Designing an antibody against a vacuolar ATPase F subunit

Let's begin with a proline at the start of a helix, in the middle of the site our antibody covered. It belonged to our target, the F subunit of a vacuolar H+-transporting two-sector ATPase from Gammaproteobacteria. Every structure and every change in binding here came from computation, with nothing measured.

Here was the target: MSIPHYIGDADTAAALRLAGVQVYVPGEDEDAEALFQQRLAETDFLLLGTAFARRLPPQTLKAALQAGQPLVAVIPDVLGREDFIGESVRLRRELGWGSTT

And here was the starting antibody Fv: VH: QVQLVESGGGVVKPGGSLRVSCVVSGFTFREYAMHWVRQAPGKGLEWVSSIYPDSSYINYAESVKGRFTISRDNAKNSLYLQMNSLRAEDTAVYYCARLDFEFGLTYWFDPWGQGTLVTVSS VL: QAVVTQPPSVSGAPGQRVIISCTGSGSNIGADNDVHWYQQLPGTAPKLLIYGNNKRPSGVPDRFSGSKSGTSASLAITGLQAEDEADYYCQSDTSDNTYVFGGGTKLTVL

Co-folded model of the target and the binder:
């Protein structure tokens, strides 16, 4: 069983790294589809931040979700744009990782 | 408040060129794919072009391929459409629109700008 | 390219129910292609009315509803009101990252 990978923003990546996820924070100019295909080939479970998922053409993301192997999931990030500290805590609760106090 | 404001429409002769612009506020422009959709007078909506946030993926309708160039400037929250070799059938209101989606992988246009009129006339 | 067909016009009296159809092929309206609806009031930009086949954005009355079956989608408007007089467009995406609008339907309230 391979460890999960994540592509997305730095704050979410930091929280997921604490949960044992292999993380990647792409540059704004990085080719999103090439990065996605590379990471997809390296894991059984790939998480995407919502902002990164928006960078992919619809057919690319739809085909990956229909294939079901590896498993791909998009993580909502709309709640954390104004409060980065709050976003990390909410994300861990949604995924069931880390502690919530 | 989310706003998309198009400008740069006008009257141009066949074979001429024109650039239309869309200035965006109220959301993080650099995170969204943006599109141009046009509407000829008395006609329906026709998708024209799309550009993704890093500009690495760009697509055009066949009717404009080779004549129109979409671009964006994320630092200025601006979307552009350079229209060359204009024809009478390019006469339309040009709308900019944001592509939105939901986790169920459904994609729609929301919001839309007010549009800018391009008239190609002898 | 793919064609998505709508009736050019429909009409109804106030209080009645009307249905606007949107018909395509499997490559543009099918199992993997959701349908969205836009209302365009005279002299205005299109506005999202229904997304994801049957979901209403905030502020859209529940007398507007959508459905999809096979290669066909429908917008139903119940309790028809004078302000519903507008053009209505369906839209789907395609497998080649293009977007297809129906030809539009002019709704007249009698």
């Amino acid at each position: 069983m391979s460890i999960p990978h994540y592509i997305g923003d730095a704050d979410t990546a930091a929280a997921l790294r604490l949960a044992g996820v292999q993380v990647y924070v792409p540059g704004e100019d990085e080719d999103a589809e090439a990065l996605f295909q590379q990471r997809l080939a390296e894991t059984d479970f790939l998480l995407l931040g919502t902002a990164f998922a928006r960078r992919l053409p619809p057919q690319t993301l739809k085909a990956a979700l229909q294939a079901g192997q590896p498993l791909v999931a998009v993580i909502p990030d709309v709640l954390g744009r104004e409060d980065f500290i709050g976003e990390s805590v909410r994300l861990r609760r949604e995924l069931g990782w880390g502690s919530t106090t | 408040q989310v706003q998309l404001v198009e400008s740069g429409g006008g009257v141009v002769k066949p074979g001429g060129s024109l650039r239309v612009s869309c200035v965006v506020s109220g959301f993080t422009f650099r995170e969204y794919a943006m599109h141009w959709v046009r509407q000829a007078p008395g006609k329906g909506l026709e998708w024209v072009s799309s550009i993704y946030p890093d500009s690495s993926y760009i697509n055009y309708a066949e009717s404009v391929k080779g004549r129109f160039t979409i671009s964006r400037d994320n630092a200025k929250n601006s979307l552009y459409l350079q229209m060359n070799s204009l024809r009478a059938e390019d006469t339309a209101v040009y709308y900019c629109a944001r592509l939105d989606f939901e986790f169920g992988l459904t994609y729609w246009f929301d919001p839309w700008g007010q549009g800018t009129l391009v008239t190609v006339s002898s | 390219q793919a064609v998505v067909t709508q009736p050019p016009s429909v009409s109804g009296a106030p209080g009645q129910r009307v249905i606007i159809s949107c018909t395509g092929s499997g490559s543009n309206i099918g199992a993997d292609n959701d349908v969205h609806w836009y209302q365009q009031l005279p002299g205005t930009a299109p506005k999202l009315l229904i997304y994801g086949n049957n979901k209403r954005p905030s502020g859209v009355p529940d007398r507007f509803s959508g459905s999809k079956s096979g290669t066909s989608a429908s917008l139903a408007i119940t309790g028809l009101q004078a302000e519903d007089e507008a053009d209505y467009y369906c839209q789907s995406d395609t497998s080649d990252n293009t977007y297809v609008f129906g030809g539009g339907t002019k709704l007249t309230v009698l």

I'll number each chain sequentially, without an antibody scheme, and mark antibody residues as heavy-chain or light-chain; the others are the target's. Our proline, Pro58, met heavy-chain Tyr52 and Tyr107. On one side, Arg54 and Arg55 formed salt bridges with the heavy chain; on the other, Gln59 and Lys62 engaged the light chain. A script mutated the best design so far, the baseline, to make each candidate, and only improvements were kept.

Candidate 1. Under heavy-chain p.Glu31Asn and p.Pro53Asp, predicted binding was worse. The CDR-H1 glutamate had paired with Arg54 and Arg81, and the CDR-H2 proline had rested against Arg55. No reliable pose emerged, so lost charge pairing and lost loop rigidity both remained guesses.

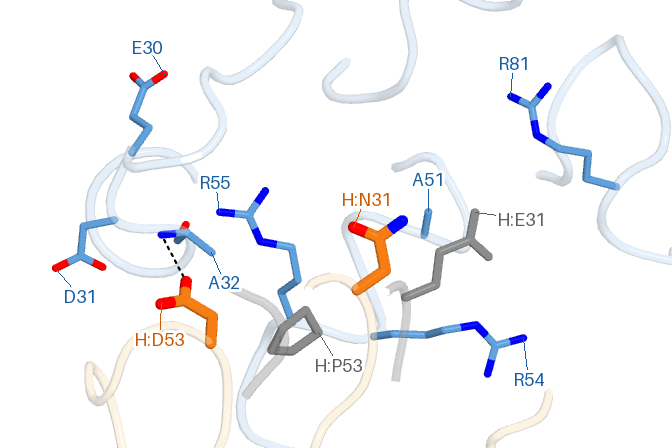
Heavy-chain p.Glu31Asn and p.Pro53Asp, with old side chains gray, new ones orange, and target residues including Arg54, Arg55 and Arg81 blue. Only one of the repeated predictions is pictured each time, with dashes for its possible hydrogen bonds; only those that persist from model to model count as bonds in the text.

Candidate 2. The thing to know about heavy-chain p.Glu31Ser with p.Ser56Tyr is that it left the modelled interaction about the same. The serine gave up the glutamate's salt bridges, while the CDR-H2 tyrosine settled against Glu30 and Asp31. The pose moved, and heavy-chain Phe101 left Thr50. Gains and losses may have cancelled.

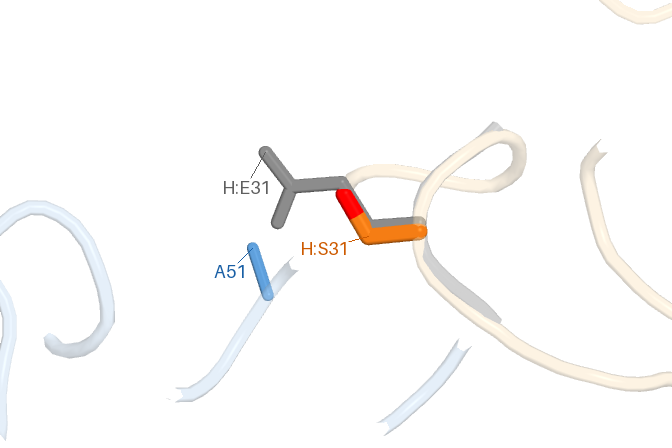
Heavy-chain p.Glu31Ser near target Ala51, with the old binder overlaid on the new pose.

Candidate 3. Judged against the baseline, the heavy-chain p.Tyr52Lys variant's predicted hold was far looser. This CDR-H2 ring had lain along the stretch from Arg55 to Pro58. The new complex could not be placed with confidence, but lysine presumably removed a broad contact surface and brought positive charge near the target's arginines.

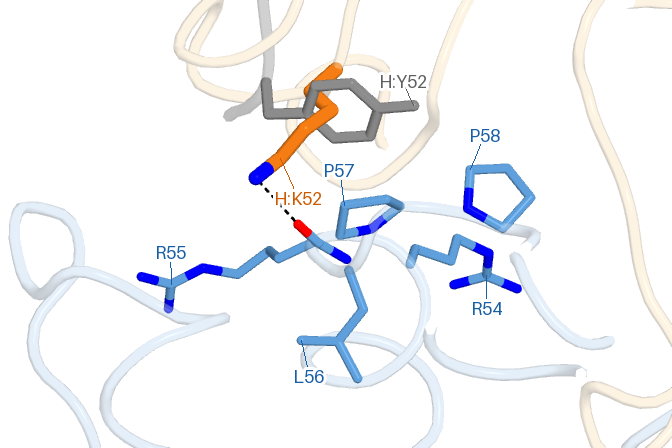
Heavy-chain p.Tyr52Lys with target Arg54 through Pro58.

Candidate 4. The heavy-chain p.Pro53Val variant was predicted to bind worse. Valine still touched Arg55, but the antibody shifted: heavy-chain Phe101 lost Thr50, while the light-chain Asp32 backbone gained a hydrogen bond to Lys62. Proline restricts the backbone, so its value may have lain in shaping CDR-H2.

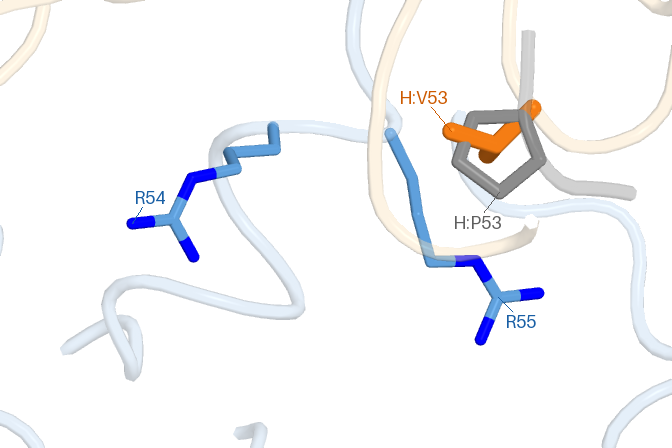
Heavy-chain p.Pro53Val beside target Arg54 and Arg55.

Candidate 5. Under heavy-chain p.Asp54Ile and p.Tyr107His, computed binding was far worse. The CDR-H2 aspartate had formed a salt bridge with Arg55 and a hydrogen bond to the Ala32 backbone, neither possible for isoleucine's side chain. The CDR-H3 tyrosine had covered Pro58 and Lys62. With paired mutations and no trustworthy pose, the blame could not be divided.

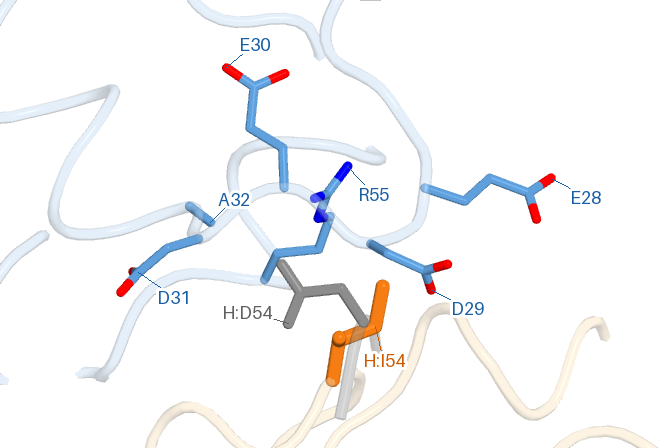
Heavy-chain p.Asp54Ile with target Asp29, Ala32 and Arg55.

Candidate 6. The thing to know about heavy-chain p.Leu105Tyr with light-chain p.Asp93Glu is that predicted binding hardly changed. The CDR-H3 leucine had nestled against Leu61, Lys62 and Leu65, whereas tyrosine only grazed Leu65. In CDR-L3, the salt bridge to Lys62 disappeared, although the light-chain Asp32 backbone gained a hydrogen bond to that lysine. Perhaps the lost contacts were replaceable.

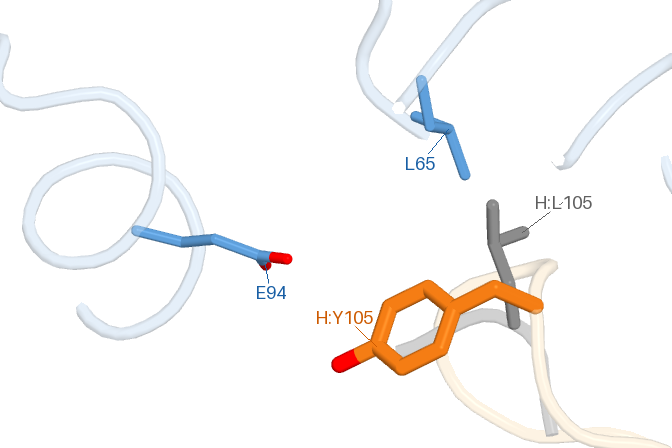
Heavy-chain p.Leu105Tyr with target Leu65 and Glu94, the old binder overlaid on the new pose.

Candidate 7. Judged against the baseline, the heavy-chain p.Phe103Asp variant's modelled hold was firmer. The CDR-H3 phenylalanine had leaned on Val74 and Pro76; aspartate merely brushed Leu65 and Val74, and heavy-chain Leu105 let go of Lys62. These thinner contacts did not explain the gain, though negative charge may have suited a site bearing arginines and a lysine. This became the baseline.

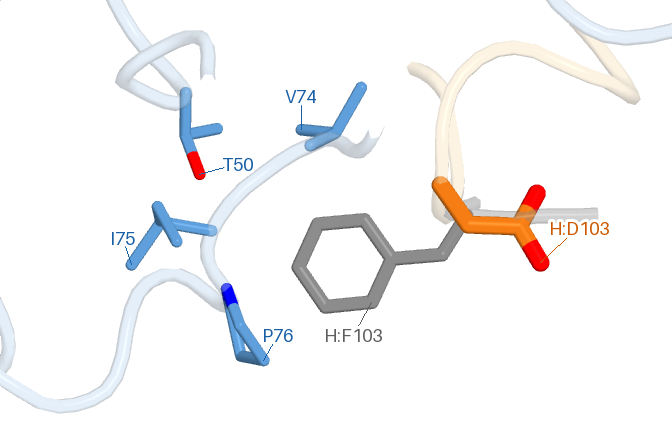
Heavy-chain p.Phe103Asp near target Val74 and Pro76.

Candidate 8. The variant with heavy-chain p.Ser56His and light-chain p.Tyr99Trp was predicted to bind far better. Where serine had scarcely reached Asp31, histidine lay against it and hydrogen-bonded to the Asp29 backbone. In CDR-L3, the larger tryptophan ring turned a glancing touch on Pro58 into close contact. Either or both could have supplied the gain, and both were carried forward.

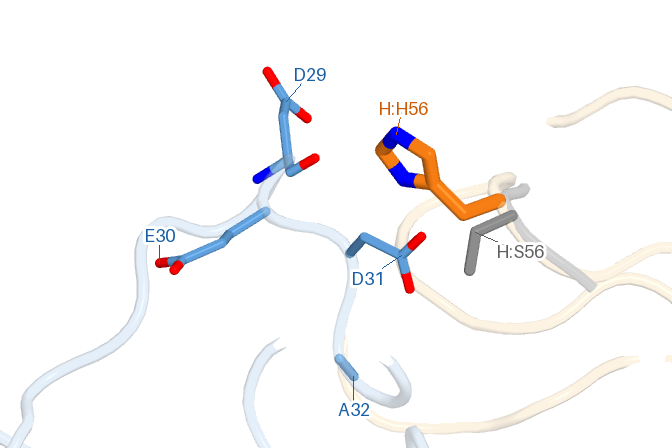
Heavy-chain p.Ser56His beside target Asp29 through Ala32.

Candidate 9. Under heavy-chain p.Tyr107Ile and light-chain p.Trp99Phe, expected binding was worse. Isoleucine kept the tyrosine's contact with Pro58, but phenylalanine lost the tryptophan's. Light-chain Thr94 and Asn97 made new contacts with Gln59 and Pro58 respectively, apparently too little to replace the large rings around the proline.

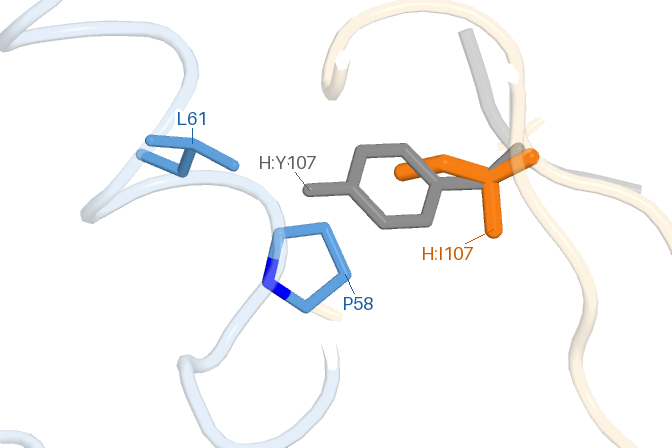
Heavy-chain p.Tyr107Ile with target Pro58 and Leu61.

Candidate 10. The thing to know about heavy-chain p.Gly104Tyr is that it weakened the predicted interaction. The CDR-H3 glycine had only skimmed the target, while tyrosine pressed against Ala53, Leu61 and Val74. But the pose changed, and heavy-chain Phe101 lost Ala53 even as other contacts formed. The added bulk may have displaced a better fit.

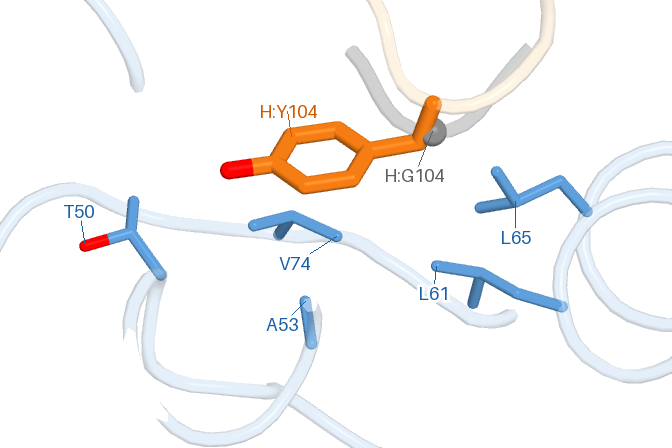
Heavy-chain p.Gly104Tyr among target Ala53, Leu61 and Val74.

Candidate 11. Judged against the baseline, the computed hold with heavy-chain p.Tyr107Asn and light-chain p.Asn97Ser was looser. The new asparagine hardly reached Pro58, which tyrosine had covered. The CDR-L3 serine hydrogen-bonded to Gln59, whose backbone had been the previous partner. Uncovering Pro58 was a plausible cost, though neither mutation was isolated.

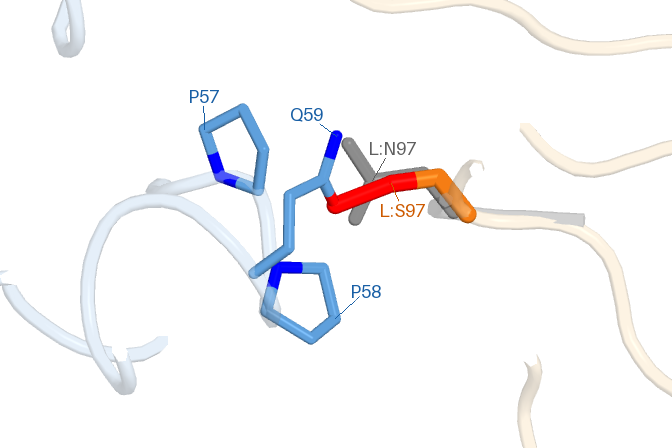
Light-chain p.Asn97Ser beside target Pro57, Pro58 and Gln59.

Candidate 12. The light-chain p.Asp32Thr variant was predicted to bind better. This CDR-L1 residue lost the hydrogen bond from its backbone to Lys62 and kept no lasting target contact. Instead, Lys62 met heavy-chain Tyr107 and hydrogen-bonded to the light-chain Thr94 backbone. The benefit therefore seemed indirect, and the threonine joined the baseline.

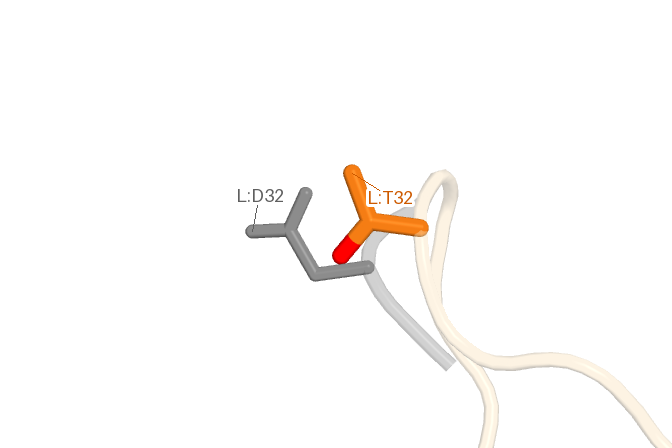
Light-chain p.Asp32Thr, with the old binder overlaid on the new pose and no target residue near enough to draw.

Candidate 13. Under heavy-chain p.Tyr52Leu and light-chain p.Asp96Leu, modelled binding was worse. Tyrosine had spanned Leu56, Pro57 and Pro58; its replacement held only Pro57. The CDR-L3 leucine reached Pro58, Gln59 and Lys62, where aspartate had just grazed Gln59, but heavy-chain Asp54 lost Asp29, Glu30 and Ala32. Extra light-chain contact apparently failed to offset the CDR-H2 losses.

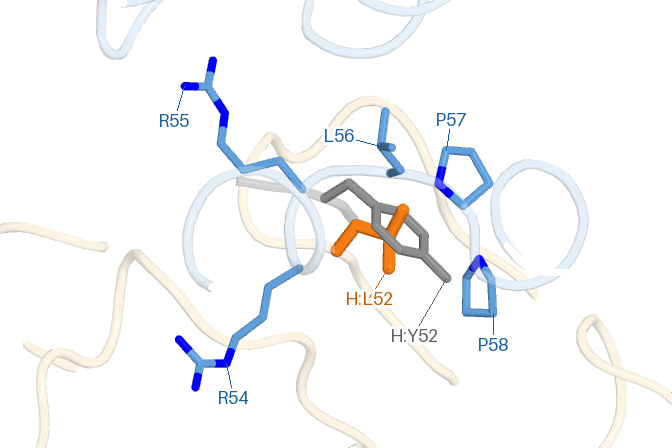
Heavy-chain p.Tyr52Leu with target Leu56, Pro57 and Pro58.

Candidate 14. The thing to know about light-chain p.Asp93Ala with p.Asn97Trp is that it greatly weakened the predicted interaction. The Lys62 salt bridge and the hydrogen bond to the Gln59 backbone vanished, while tryptophan spread over Pro58, Gln59 and Lys62. Heavy-chain Asp54 again lost Asp29, Glu30 and Ala32. Since candidate 6 had tolerated losing that salt bridge, crowding by tryptophan was a reasonable but unproven suspect.

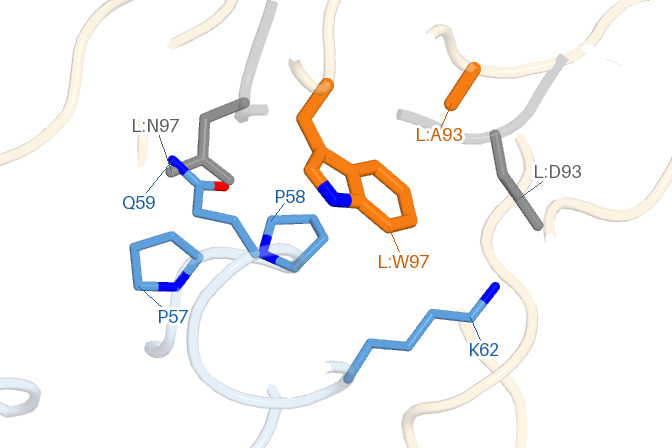
Light-chain p.Asn97Trp and p.Asp93Ala with target Pro58, Gln59 and Lys62.

Candidate 15. Judged against the baseline, the heavy-chain p.Tyr107Gly variant's expected hold was looser. The ring had bridged Pro58 and Lys62, and glycine retained only a faint touch on Pro58. The antibody moved, light-chain Asp93 lost its salt bridge, and heavy-chain Asp54 approached the similarly charged Asp31. The tyrosine probably helped seat both chains.

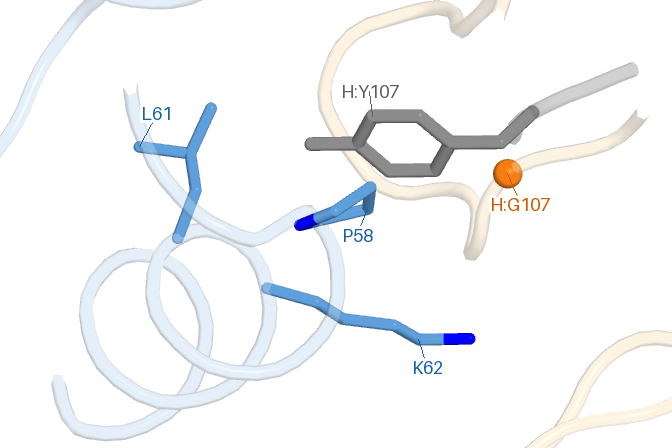
Heavy-chain p.Tyr107Gly with target Pro58, Leu61 and Lys62.

Candidate 16. The heavy-chain p.Tyr32Phe variant was predicted to bind about as well. This CDR-H1 ring stayed against Arg54 but, lacking its hydroxyl, no longer hydrogen-bonded to it. That bond seemed to add little, and the baseline stood.

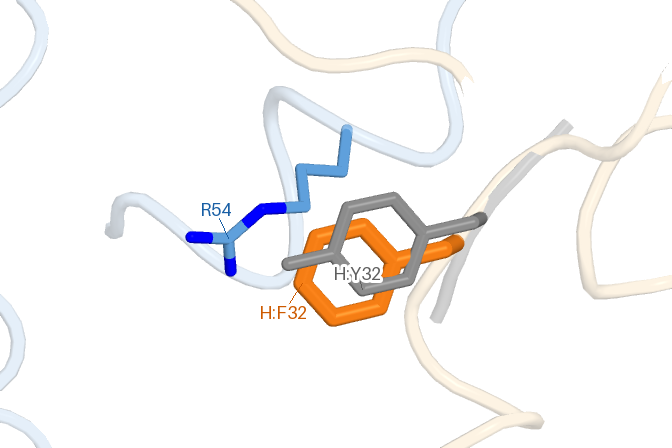
Heavy-chain p.Tyr32Phe beside target Arg54.

Candidate 17. Under heavy-chain p.Tyr32Glu, computed binding was worse. Glutamate kept contact with Arg54 and formed a salt bridge to it, yet light-chain Thr94 lost Pro58 and Lys62. Taken with the phenylalanine result, this suggested that a flat ring suited the arginine better here than a charge that is costly to strip of water.

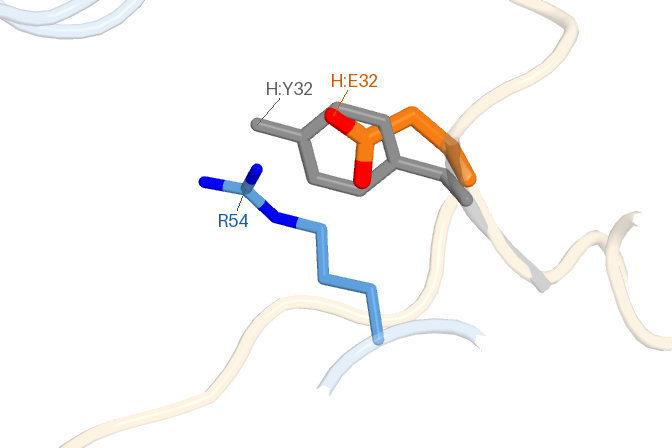
Heavy-chain p.Tyr32Glu beside target Arg54.

So the best design was candidate 12, carrying heavy-chain p.Ser56His and p.Phe103Asp with light-chain p.Asp32Thr and p.Tyr99Trp. It was predicted to bind far better than the start, with a confidently modelled interface.

Here was its sequence: VH: QVQLVESGGGVVKPGGSLRVSCVVSGFTFREYAMHWVRQAPGKGLEWVSSIYPDSHYINYAESVKGRFTISRDNAKNSLYLQMNSLRAEDTAVYYCARLDFEDGLTYWFDPWGQGTLVTVSS VL: QAVVTQPPSVSGAPGQRVIISCTGSGSNIGATNDVHWYQQLPGTAPKLLIYGNNKRPSGVPDRFSGSKSGTSASLAITGLQAEDEADYYCQSDTSDNTWVFGGGTKLTVL

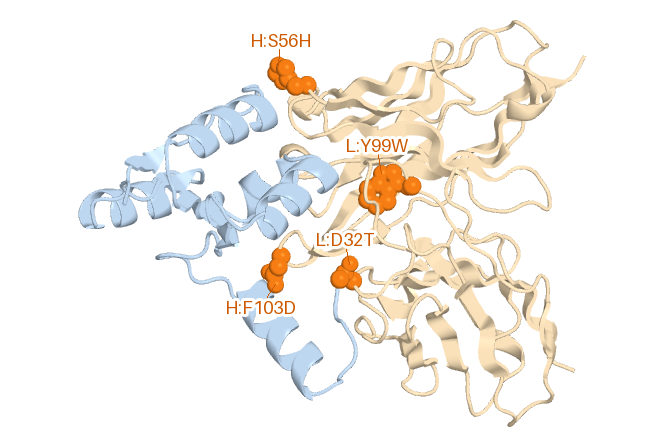
The whole final complex, with the target pale blue, the binder pale orange, and side chains differing from the start as orange spheres.

What, then, did this target want? The predictions favored large aromatic rings around Pro58: heavy-chain Tyr52 and Tyr107, and light-chain Trp99. They favored a ring at heavy-chain position 32 against Arg54, which heavy-chain Phe101 also touched. Near Arg55 and the acidic loop, they favored heavy-chain Pro53, acidic Asp54 and polar His56. Remember, though, that heavy-chain Asp54 and His56 and light-chain Trp99 were only tested in paired mutations, as were light-chain Asp93 and Asn97, the compact polar partners of Lys62 and Gln59.

At the edges, the predictions preferred aspartate at heavy-chain position 103 and threonine at light-chain position 32, despite little direct contact. They argued against shrinking the central rings, replacing the CDR-H2 proline, putting an acid at heavy-chain position 32, or adding bulk at heavy-chain Gly104 and possibly light-chain Asn97. Above all, they suggested weighing each new contact against what it displaced elsewhere.